# Nanobody mutations against a TfoX N-terminal domain-containing protein

Target, a TfoX N-terminal domain-containing protein: MSHAAEALSDRVRERLAPVPGVTEQKMFGGHAFMLDGNMICGIMKNGALLARVGKDGYEAALALPGCQPMTMGTKTMSGFVEVDGDVLDTEMGLAQWVDRCMAFAATLPPK

Starting nanobody, numbered sequentially rather than by an antibody scheme: EVQLVESGGGLVQPGGSLRLSCAASGFILYRDVMSWVRQAPGKGLEWIGRIKTDGSTEYNPSLQSLVTISRDNSKNTLYLQMNSLRAEDTATYYCARSEEDDDIGMYYWGQGTTVTVSS

Modelled complex:
């Protein structure tokens, strides 16, 4: 349960390490990566990535394999997708999703 | 440093009431939309409700008769009042800082506080 999430967290942390303004914050017994106070992405307990792609990029992100809407009962988190851990097993898959999240986060004013 | 610390959980009897607290530091709580979310053992996340910057509230329709969200701006603290608790309300309860509007964003979360409803 936390093995996959912790491994994913380490890989995301390493990729974001050279980026100034990145911090981490706790989420559901896991955590999220923040750029100047704006969420980039989060690591869920089950080893999935919670990817913030924004409302404009949402439909395009959903068209990619291995992701689905992030839901909480009857509510859908608009602008967020849940990315299956197996998509992220390759460095290319990880990089593509982390870079997509960073591209959106970079459009937001610092908080 | 931004932090959200939930508290007030514990063991409660069916039919009982409980008020959970979420102490915020590092930001001004009433400037953001704040949500409560829970996760029962072995289940997915369930959105409970939110309080918007203007103080209005919105609730999950299946829970709205049981819960009330409020805040105390002088204490920078969010509250969840739960009444008529049932065994199915056993869960870990989280508060979350959200973006405005339709985004039920969860970019700031605490560790949660556990509520067990049992005789």
């Amino acid at each position: 349960m936390s093995h996959a999430a912790e491994a994913l967290s380490d890989r995301v942390r390493e990729r974001l390490a050279p980026v100034p303004g990145v911090t981490e914050q706790k989420m559901f017994g896991g955590h999220a990566f923040m750029l100047d106070g704006n969420m980039i992405c989060g690591i869920m307990k089950n080893g999935a990535l919670l990817a913030r792609v924004g409302k404009d990029g949402y439909e395009a992100a959903l068209a990619l394999p291995g992701c689905q809407p992030m839901t909480m009962g009857t509510k859908t988190m608009s602008g967020f997708v849940e990315v299956d851990g197996d998509v992220l097993d390759t460095e290319m898959g990880l990089a593509q999703w982390v870079d997509r999240c960073m591209a959106f986060a970079a459009t937001l004013p610092p908080k | 440093e931004v932090q959200l610390v939930e508290s007030g959980g514990g063991l409660v009897q069916p039919g009982g009431s409980l008020r959970l607290s979420c102490a915020a530091s590092g930001f001004i709580l009433y400037r953001d939309v704040m949500s409560w979310v829970r996760q029962a053992p072995g289940k997915g996340l369930e959105w409970i409700g939110r309080i918007k910057t203007d103080g209005s509230t919105e609730y999950n329709p299946s829970l709205q008769s049981l819960v009330t969200i409020s805040r105390d701006n002088s204490k920078n603290t969010l509250y969840l009042q739960m009444n008529s608790l049932r065994a199915e309300d056993t869960a870990t309860y989280y508060c979350a800082r959200s973006e405005e509007d339709d985004d039920i964003g969860m970019y700031y979360w605490g560790q949660g506080t556990t509520v067990t409803v049992s005789s």

Every structure here, and every gain, loss or lack of change, is a computational estimate rather than a measurement.

## V33A+S98E+Y107D

What happens when the nanobody's V33, in CDR1, shrinks to alanine and its CDR3 takes on two acidic residues?

Prediction: The effect is positive. Binder Y107 rests against target M34 and M39, whereas D107 forms a salt bridge with target K111. Positions 33 and 98 make no lasting contact before or after, so the charge pair is the likeliest explanation, though it is not tested alone. This variant becomes the parent, the design on which further mutations are made and judged.

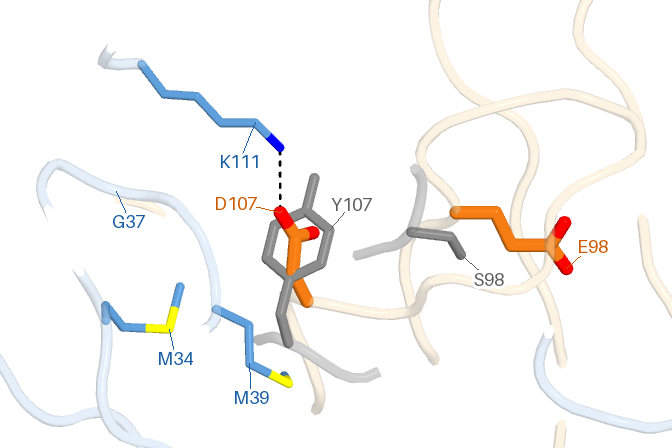
Y107D and S98E, with old side chains in gray, new ones in orange, and target M34, M39 and K111 in blue. These views use one predicted model apiece and draw its polar contacts as dashes; only those that persist from model to model count as bonds in the text.

## R97E+G105D

How does the parent respond to two more negative charges in CDR3?

Prediction: The effect is neutral, and the parent is kept. R97E removes a positive charge near target K111. Where G105 only grazes target F80, D105 pairs with target R52, as D107 now does too. These contacts look favorable but bring no clear gain.

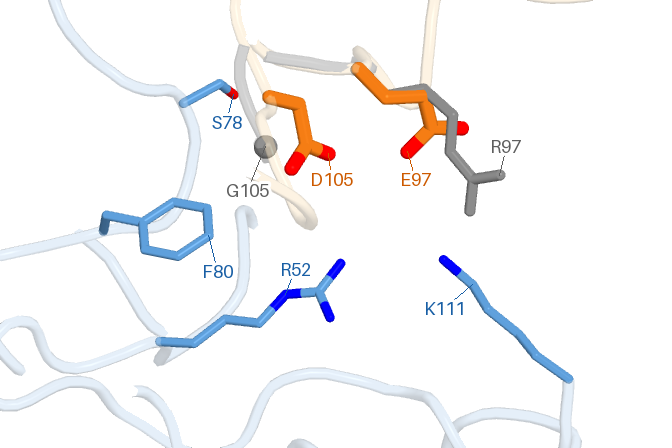
G105D and R97E with target R52, F80 and K111.

## D107F

What if phenylalanine replaces the aspartate at CDR3 position 107?

Prediction: The effect is negative. Phenylalanine cannot form the salt bridge to target K111, and the variant has no reliable pose from which to read new contacts. This single mutation suggests that charge serves the position better than an aromatic ring.

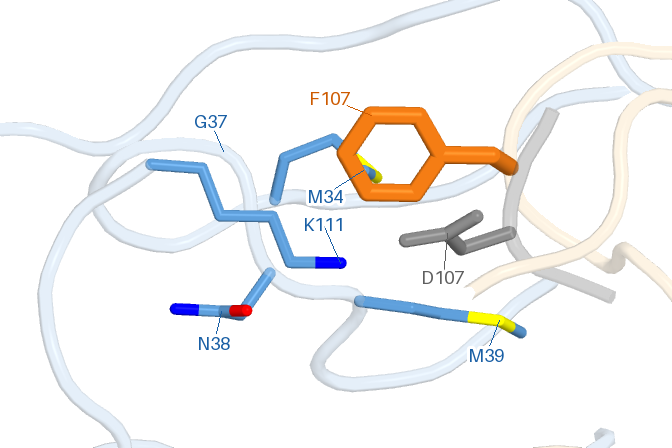
D107F with target M34, M39 and K111.

## E58L+D103L+D107G

What comes of exchanging three acids, one in CDR2 and two in CDR3, for leucines and a glycine?

Prediction: A large negative effect follows. In the parent, E58 pairs with target K75 and D107 with target K111, while D103 brushes target S78. The variant cannot be placed with confidence. Losing the salt bridges is a plausible cause, but each mutation's share is unknown.

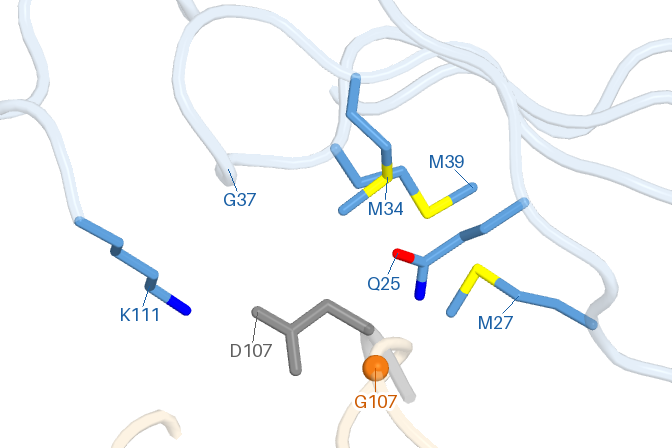
D107G with target M34, M39 and K111.

## E58D+D107Y

How does a shorter acid in CDR2 fare alongside the original tyrosine at 107?

Prediction: The pair has a negative effect. Binder D58 keeps its charge but loses target K75, perhaps for lack of reach. Y107 gives up target K111 for a backbone hydrogen bond with target Q25 and packing against target M39. Even with extra packing elsewhere, these contacts apparently do not repay the lost salt bridges.

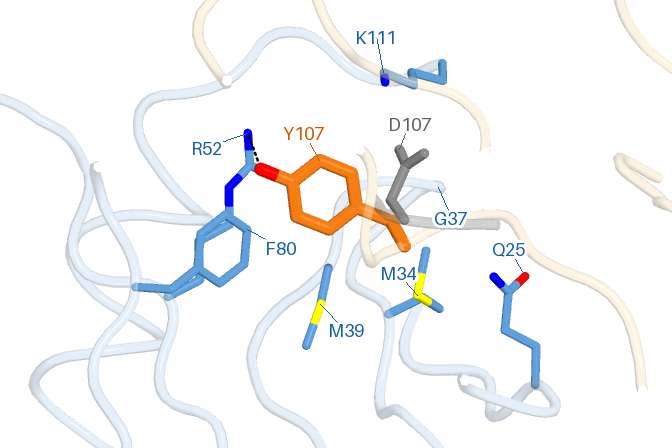
D107Y with target Q25, M39 and K111.

## Y108T

Does it matter if a small threonine replaces the tyrosine at CDR3 position 108?

Prediction: There is essentially no effect, so the parent stays. Binder Y108 lies against target Q25 and hydrogen-bonds to the backbone of target G37, while T108 holds no stable contact. The tyrosine's interactions seem to add little overall.

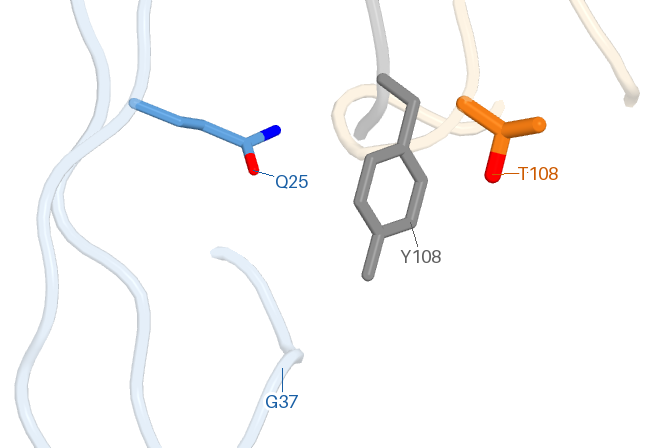
Y108T with target Q25 and G37.

## I28T+Y108Q

What about glutamine at 108, together with threonine at CDR1 position 28?

Prediction: The effect is positive, and both mutations are carried forward in a new parent. Binder Q108 trades the tyrosine's contacts for glancing ones with target Q25, M27 and M34. Binder position 28 has no consistent partner in either form. The contacts do not explain the gain, and neither mutation can claim it alone.

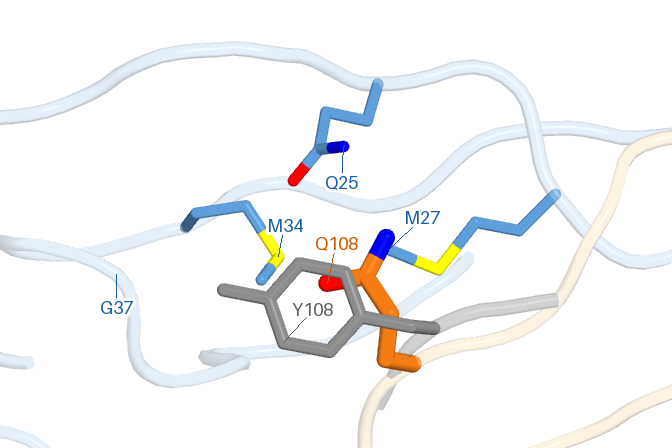
Y108Q with target Q25, M27, M34 and G37.

## E99Y+I104Q+M106I

What follows when CDR3 swaps an acid for tyrosine, isoleucine for glutamine and methionine for isoleucine?

Prediction: The effect is strongly negative. Binder E99 bridges to target R52 and K111, whereas Y99 only leans on target L108. Q104 still meets target K75 but loses the backbone hydrogen bond with target S78, and I106 keeps target M72 but not M77. Charge pairing and packing suffer together, so either may be responsible.

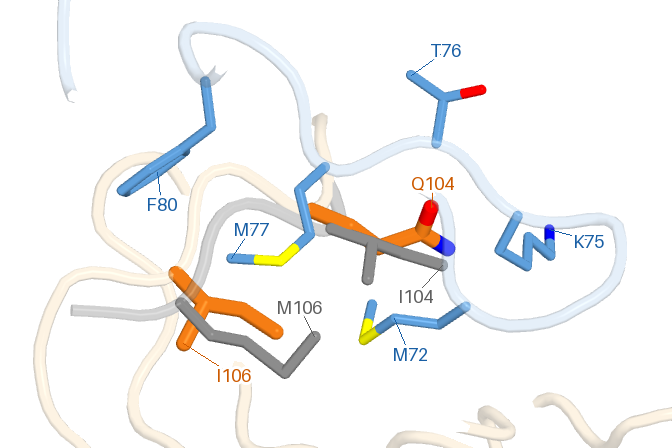
I104Q and M106I with target M72, K75 and M77.

## M106F

How does an aromatic ring compare with methionine at CDR3 position 106?

Prediction: Its effect is negative. Both side chains sit against target M72 and M77, but binder V2 loses its backbone hydrogen bond with target Q25. A flexible methionine may fit this surface in a way that a rigid ring cannot without disturbing contacts elsewhere.

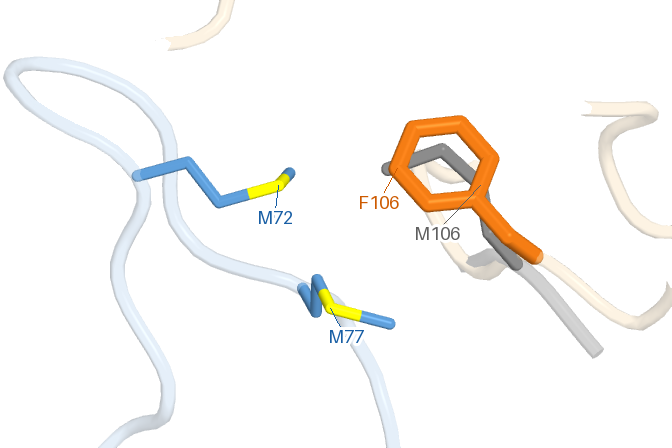
M106F with target M72 and M77.

## E99Q+D103W+M106Q

What do two glutamines and a tryptophan do in CDR3?

Prediction: Together they have a large negative effect. The pose shifts, and binder W103 settles among hydrophobic target residues including M27, M72, M77 and F80. Q106 leaves target M72 and M77 for target Q25, M34 and M39. Meanwhile, the salt bridges from binder positions 58, 99, 100 and 103 disappear. Extensive new packing appears to be a poor trade for that charged network.

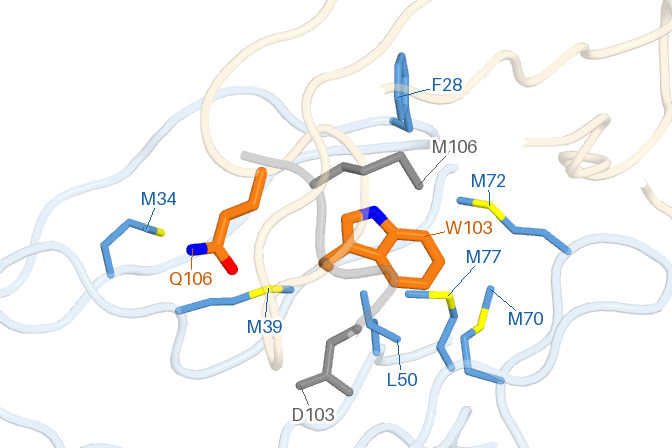
D103W and M106Q, with the old binder laid onto the new pose, and target M34, M39, M72 and M77.

## I104F+M106P+Q108Y

What if CDR3 carries aromatic residues at 104 and 108, with proline at 106?

Prediction: The effect comes out negative. Binder F104 loses the packing on target K75 and the backbone bond with target S78, and P106 retains target M77 but not M72. Y108 lies against target Q25 and M34, while framework residues V2 and G110 lose their backbone bonds to the target. A looser fit around 104 and 106 may outweigh what the tyrosine adds.

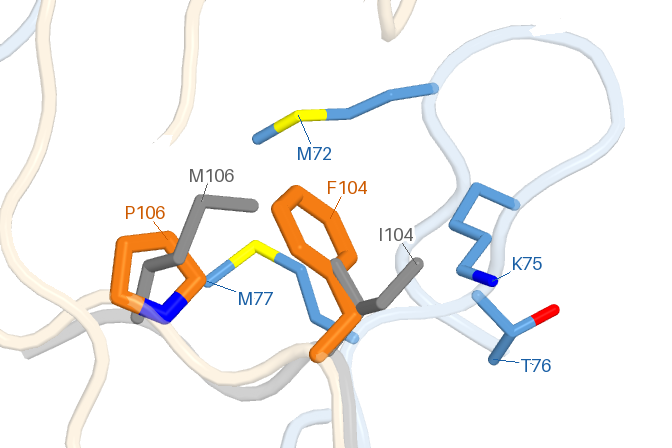
I104F and M106P with target M72, K75 and M77.

## D107H+Q108I

How do histidine and isoleucine fare at these neighboring CDR3 positions?

Prediction: The variant shows a strongly negative effect. The parent's D107 rests on target R52 and pairs with target K111, but H107 only skims residues such as target M34 and M39. I108 makes faint contact with target Q25. Its share is unknown, though the result fits the earlier declines whenever D107 is replaced.

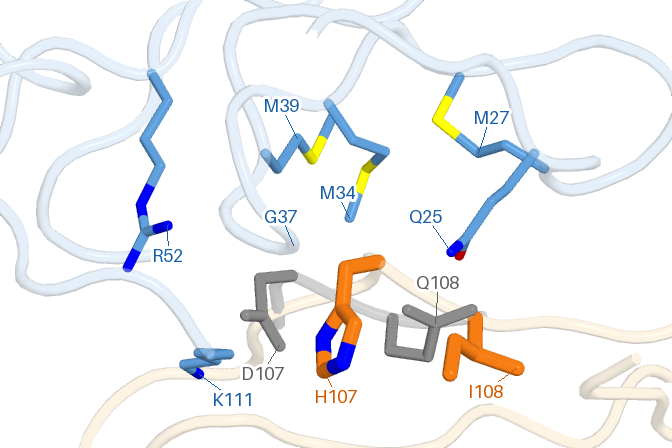
D107H and Q108I with target Q25, M34, R52 and K111.

## R97D+G105Y

What results from reversing the charge at CDR3 position 97 and putting tyrosine in place of G105?

Prediction: The effect is negative and large. Binder D97 has no lasting partner, and Y105 presses against target R52 and F80. Framework contacts are lost: V2 with target Q25, W47 with target M72 and W109 with target M77. Since an acid at 97 is tolerated in R97E+G105D, bulk at 105 is the likelier cause.

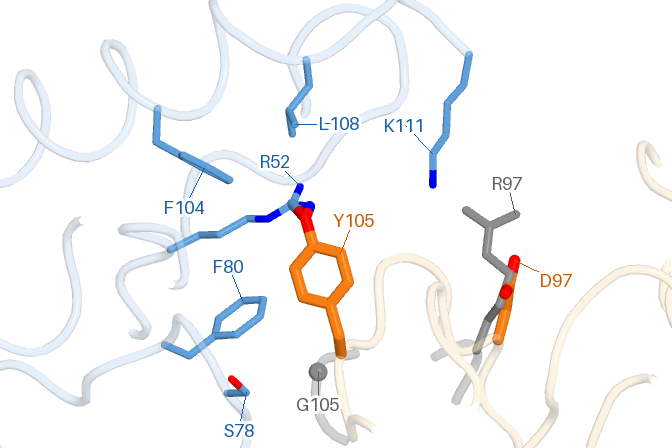
G105Y and R97D with target R52, F80 and K111.

## R97A+G105I+Q108Y

What happens with alanine at 97, branched isoleucine at 105 and tyrosine at 108?

Prediction: A strongly negative effect results. The nanobody shifts, leaving I105 and Y108 just grazing target K111 and A97 without a partner. Binder M106 finds additional hydrophobic contacts, but E58 loses target K75 and W47 no longer packs against target M72. Crowding at 105 could again be involved, although no variant isolates it.

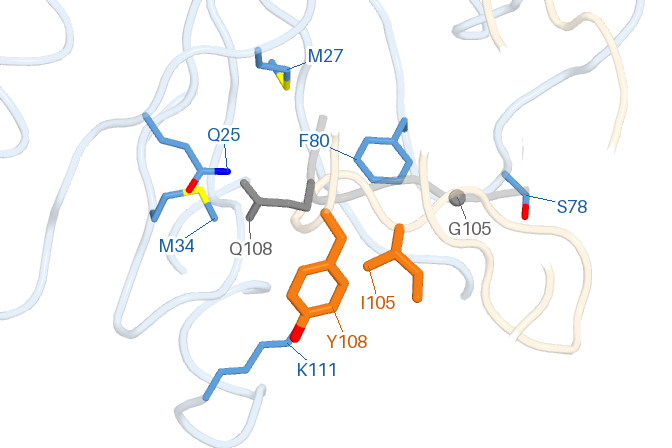
Q108Y and G105I with target Q25, S78, F80 and K111.

## E100L+I104V

How does CDR3 respond to leucine at 100 and a smaller valine at 104?

Prediction: The combination has a negative effect. Binder L100 cannot keep E100's salt bridge with target K55, and V104 loses its hold on target K75 and only brushes target S78. The bridge from binder E58 to target K75 also goes. Reduced contact with both lysines probably accounts for the decline.

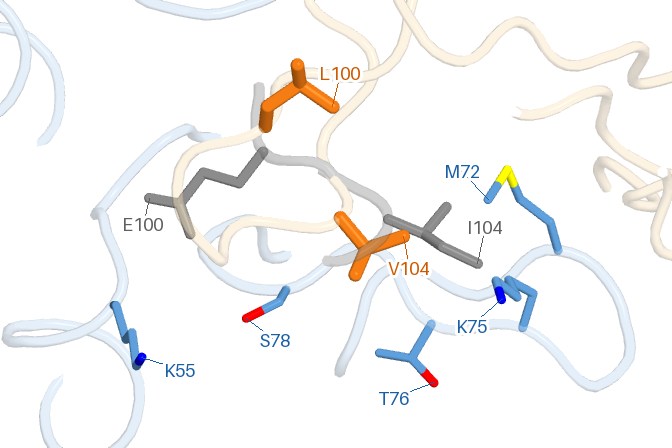
I104V and E100L with target K55, K75 and S78.

## R97Y+E99W

What if two charged CDR3 residues become large aromatics?

Prediction: The effect is strongly negative. The mutations remove R97's like charge near target K111, but also E99's salt bridges with target R52 and K111. The modelled pose is too uncertain to interpret. Still, every variant that replaces E99 falls sharply, which suggests that this acid matters.

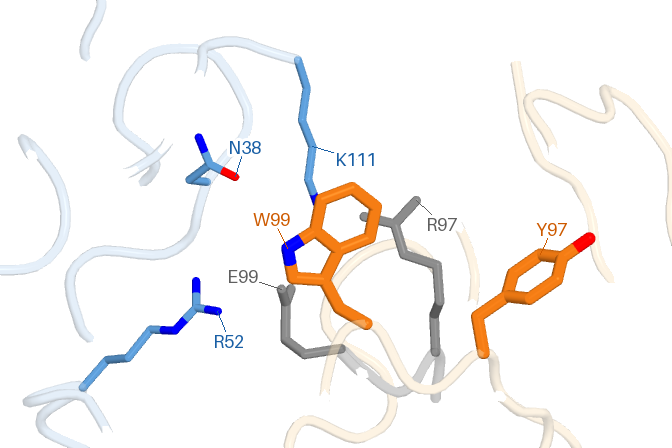
E99W and R97Y with target N38, R52 and K111.

## I104L

Does moving a side-chain branch, from isoleucine to leucine, change anything at CDR3 position 104?

Prediction: The effect is positive, making this variant the parent. Binder L104 keeps the packing against target K75 and also reaches target M72. The backbone hydrogen bond with target S78 passes from binder position 104 to D103. Leucine has the same size but branches farther from the backbone, which seems to suit this methionine-rich surface.

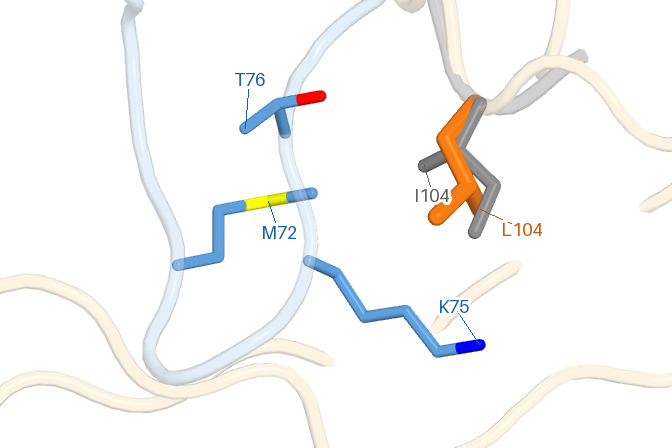
I104L with target M72, K75 and T76.

## E100D+G105D+Q108Y

What do aspartates at 100 and 105 bring to CDR3 when tyrosine returns at 108?

Prediction: Their combined effect is negative, and the parent stands. Binder D100 still pairs with target K55, D105 rests on target S78, and Y108 hydrogen-bonds to target Q25 while packing against target M27 and M34. The backbone bond with target S78 moves from D103 back to position 104. These contacts offer no clear reason for the decline.

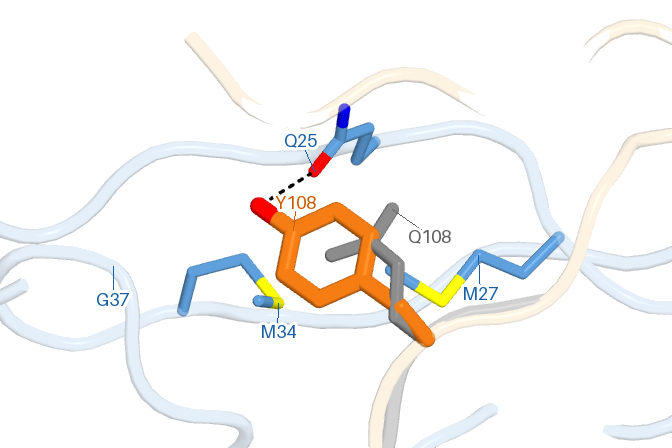
Q108Y with target Q25, M27 and M34.

## I28T+V33A+S98E+I104L+Y107D+Y108Q

The best design overall combines these six mutations, and their predicted effect relative to the start is strongly positive. Its interface is modelled with confidence, although real binding is untested.

Final nanobody: EVQLVESGGGLVQPGGSLRLSCAASGFTLYRDAMSWVRQAPGKGLEWIGRIKTDGSTEYNPSLQSLVTISRDNSKNTLYLQMNSLRAEDTATYYCAREEEDDDLGMDQWGQGTTVTVSS

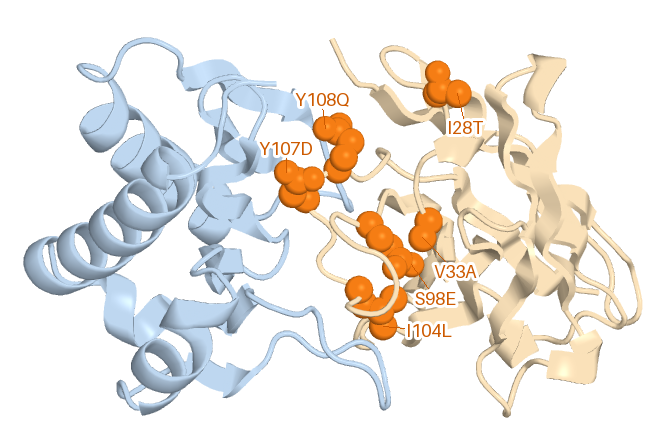
The whole final complex, with the target in pale blue, the binder in pale orange and side chains that differ from the start as orange spheres.

## What this target wants from a binder

The predictions favor acids that meet the target's basic residues: binder E99 and D107 with target R52 and K111, binder E100 and D103 with target K55, and binder E58 with target K75. Of these, only D107 is tested by a single mutation. Extra acids at 97 and 105 together bring no gain.

They also favor nonaromatic hydrophobic side chains in the middle of CDR3, with leucine at 104 against target M72 and K75, and methionine at 106 against target M72 and M77. The unchanged framework carries much of the remaining interface: binder V37, L45 and W47 surround target M72, while binder Y94, W109 and G110 meet target F28. Glycine at 105 and glutamine at 108 remain in the best design despite making only light contact.

The predictions argue against removing the paired acids, placing a bulky hydrophobic residue at 105 or replacing M106. New contacts alone are a poor guide, especially when they come at the cost of salt bridges or framework contacts.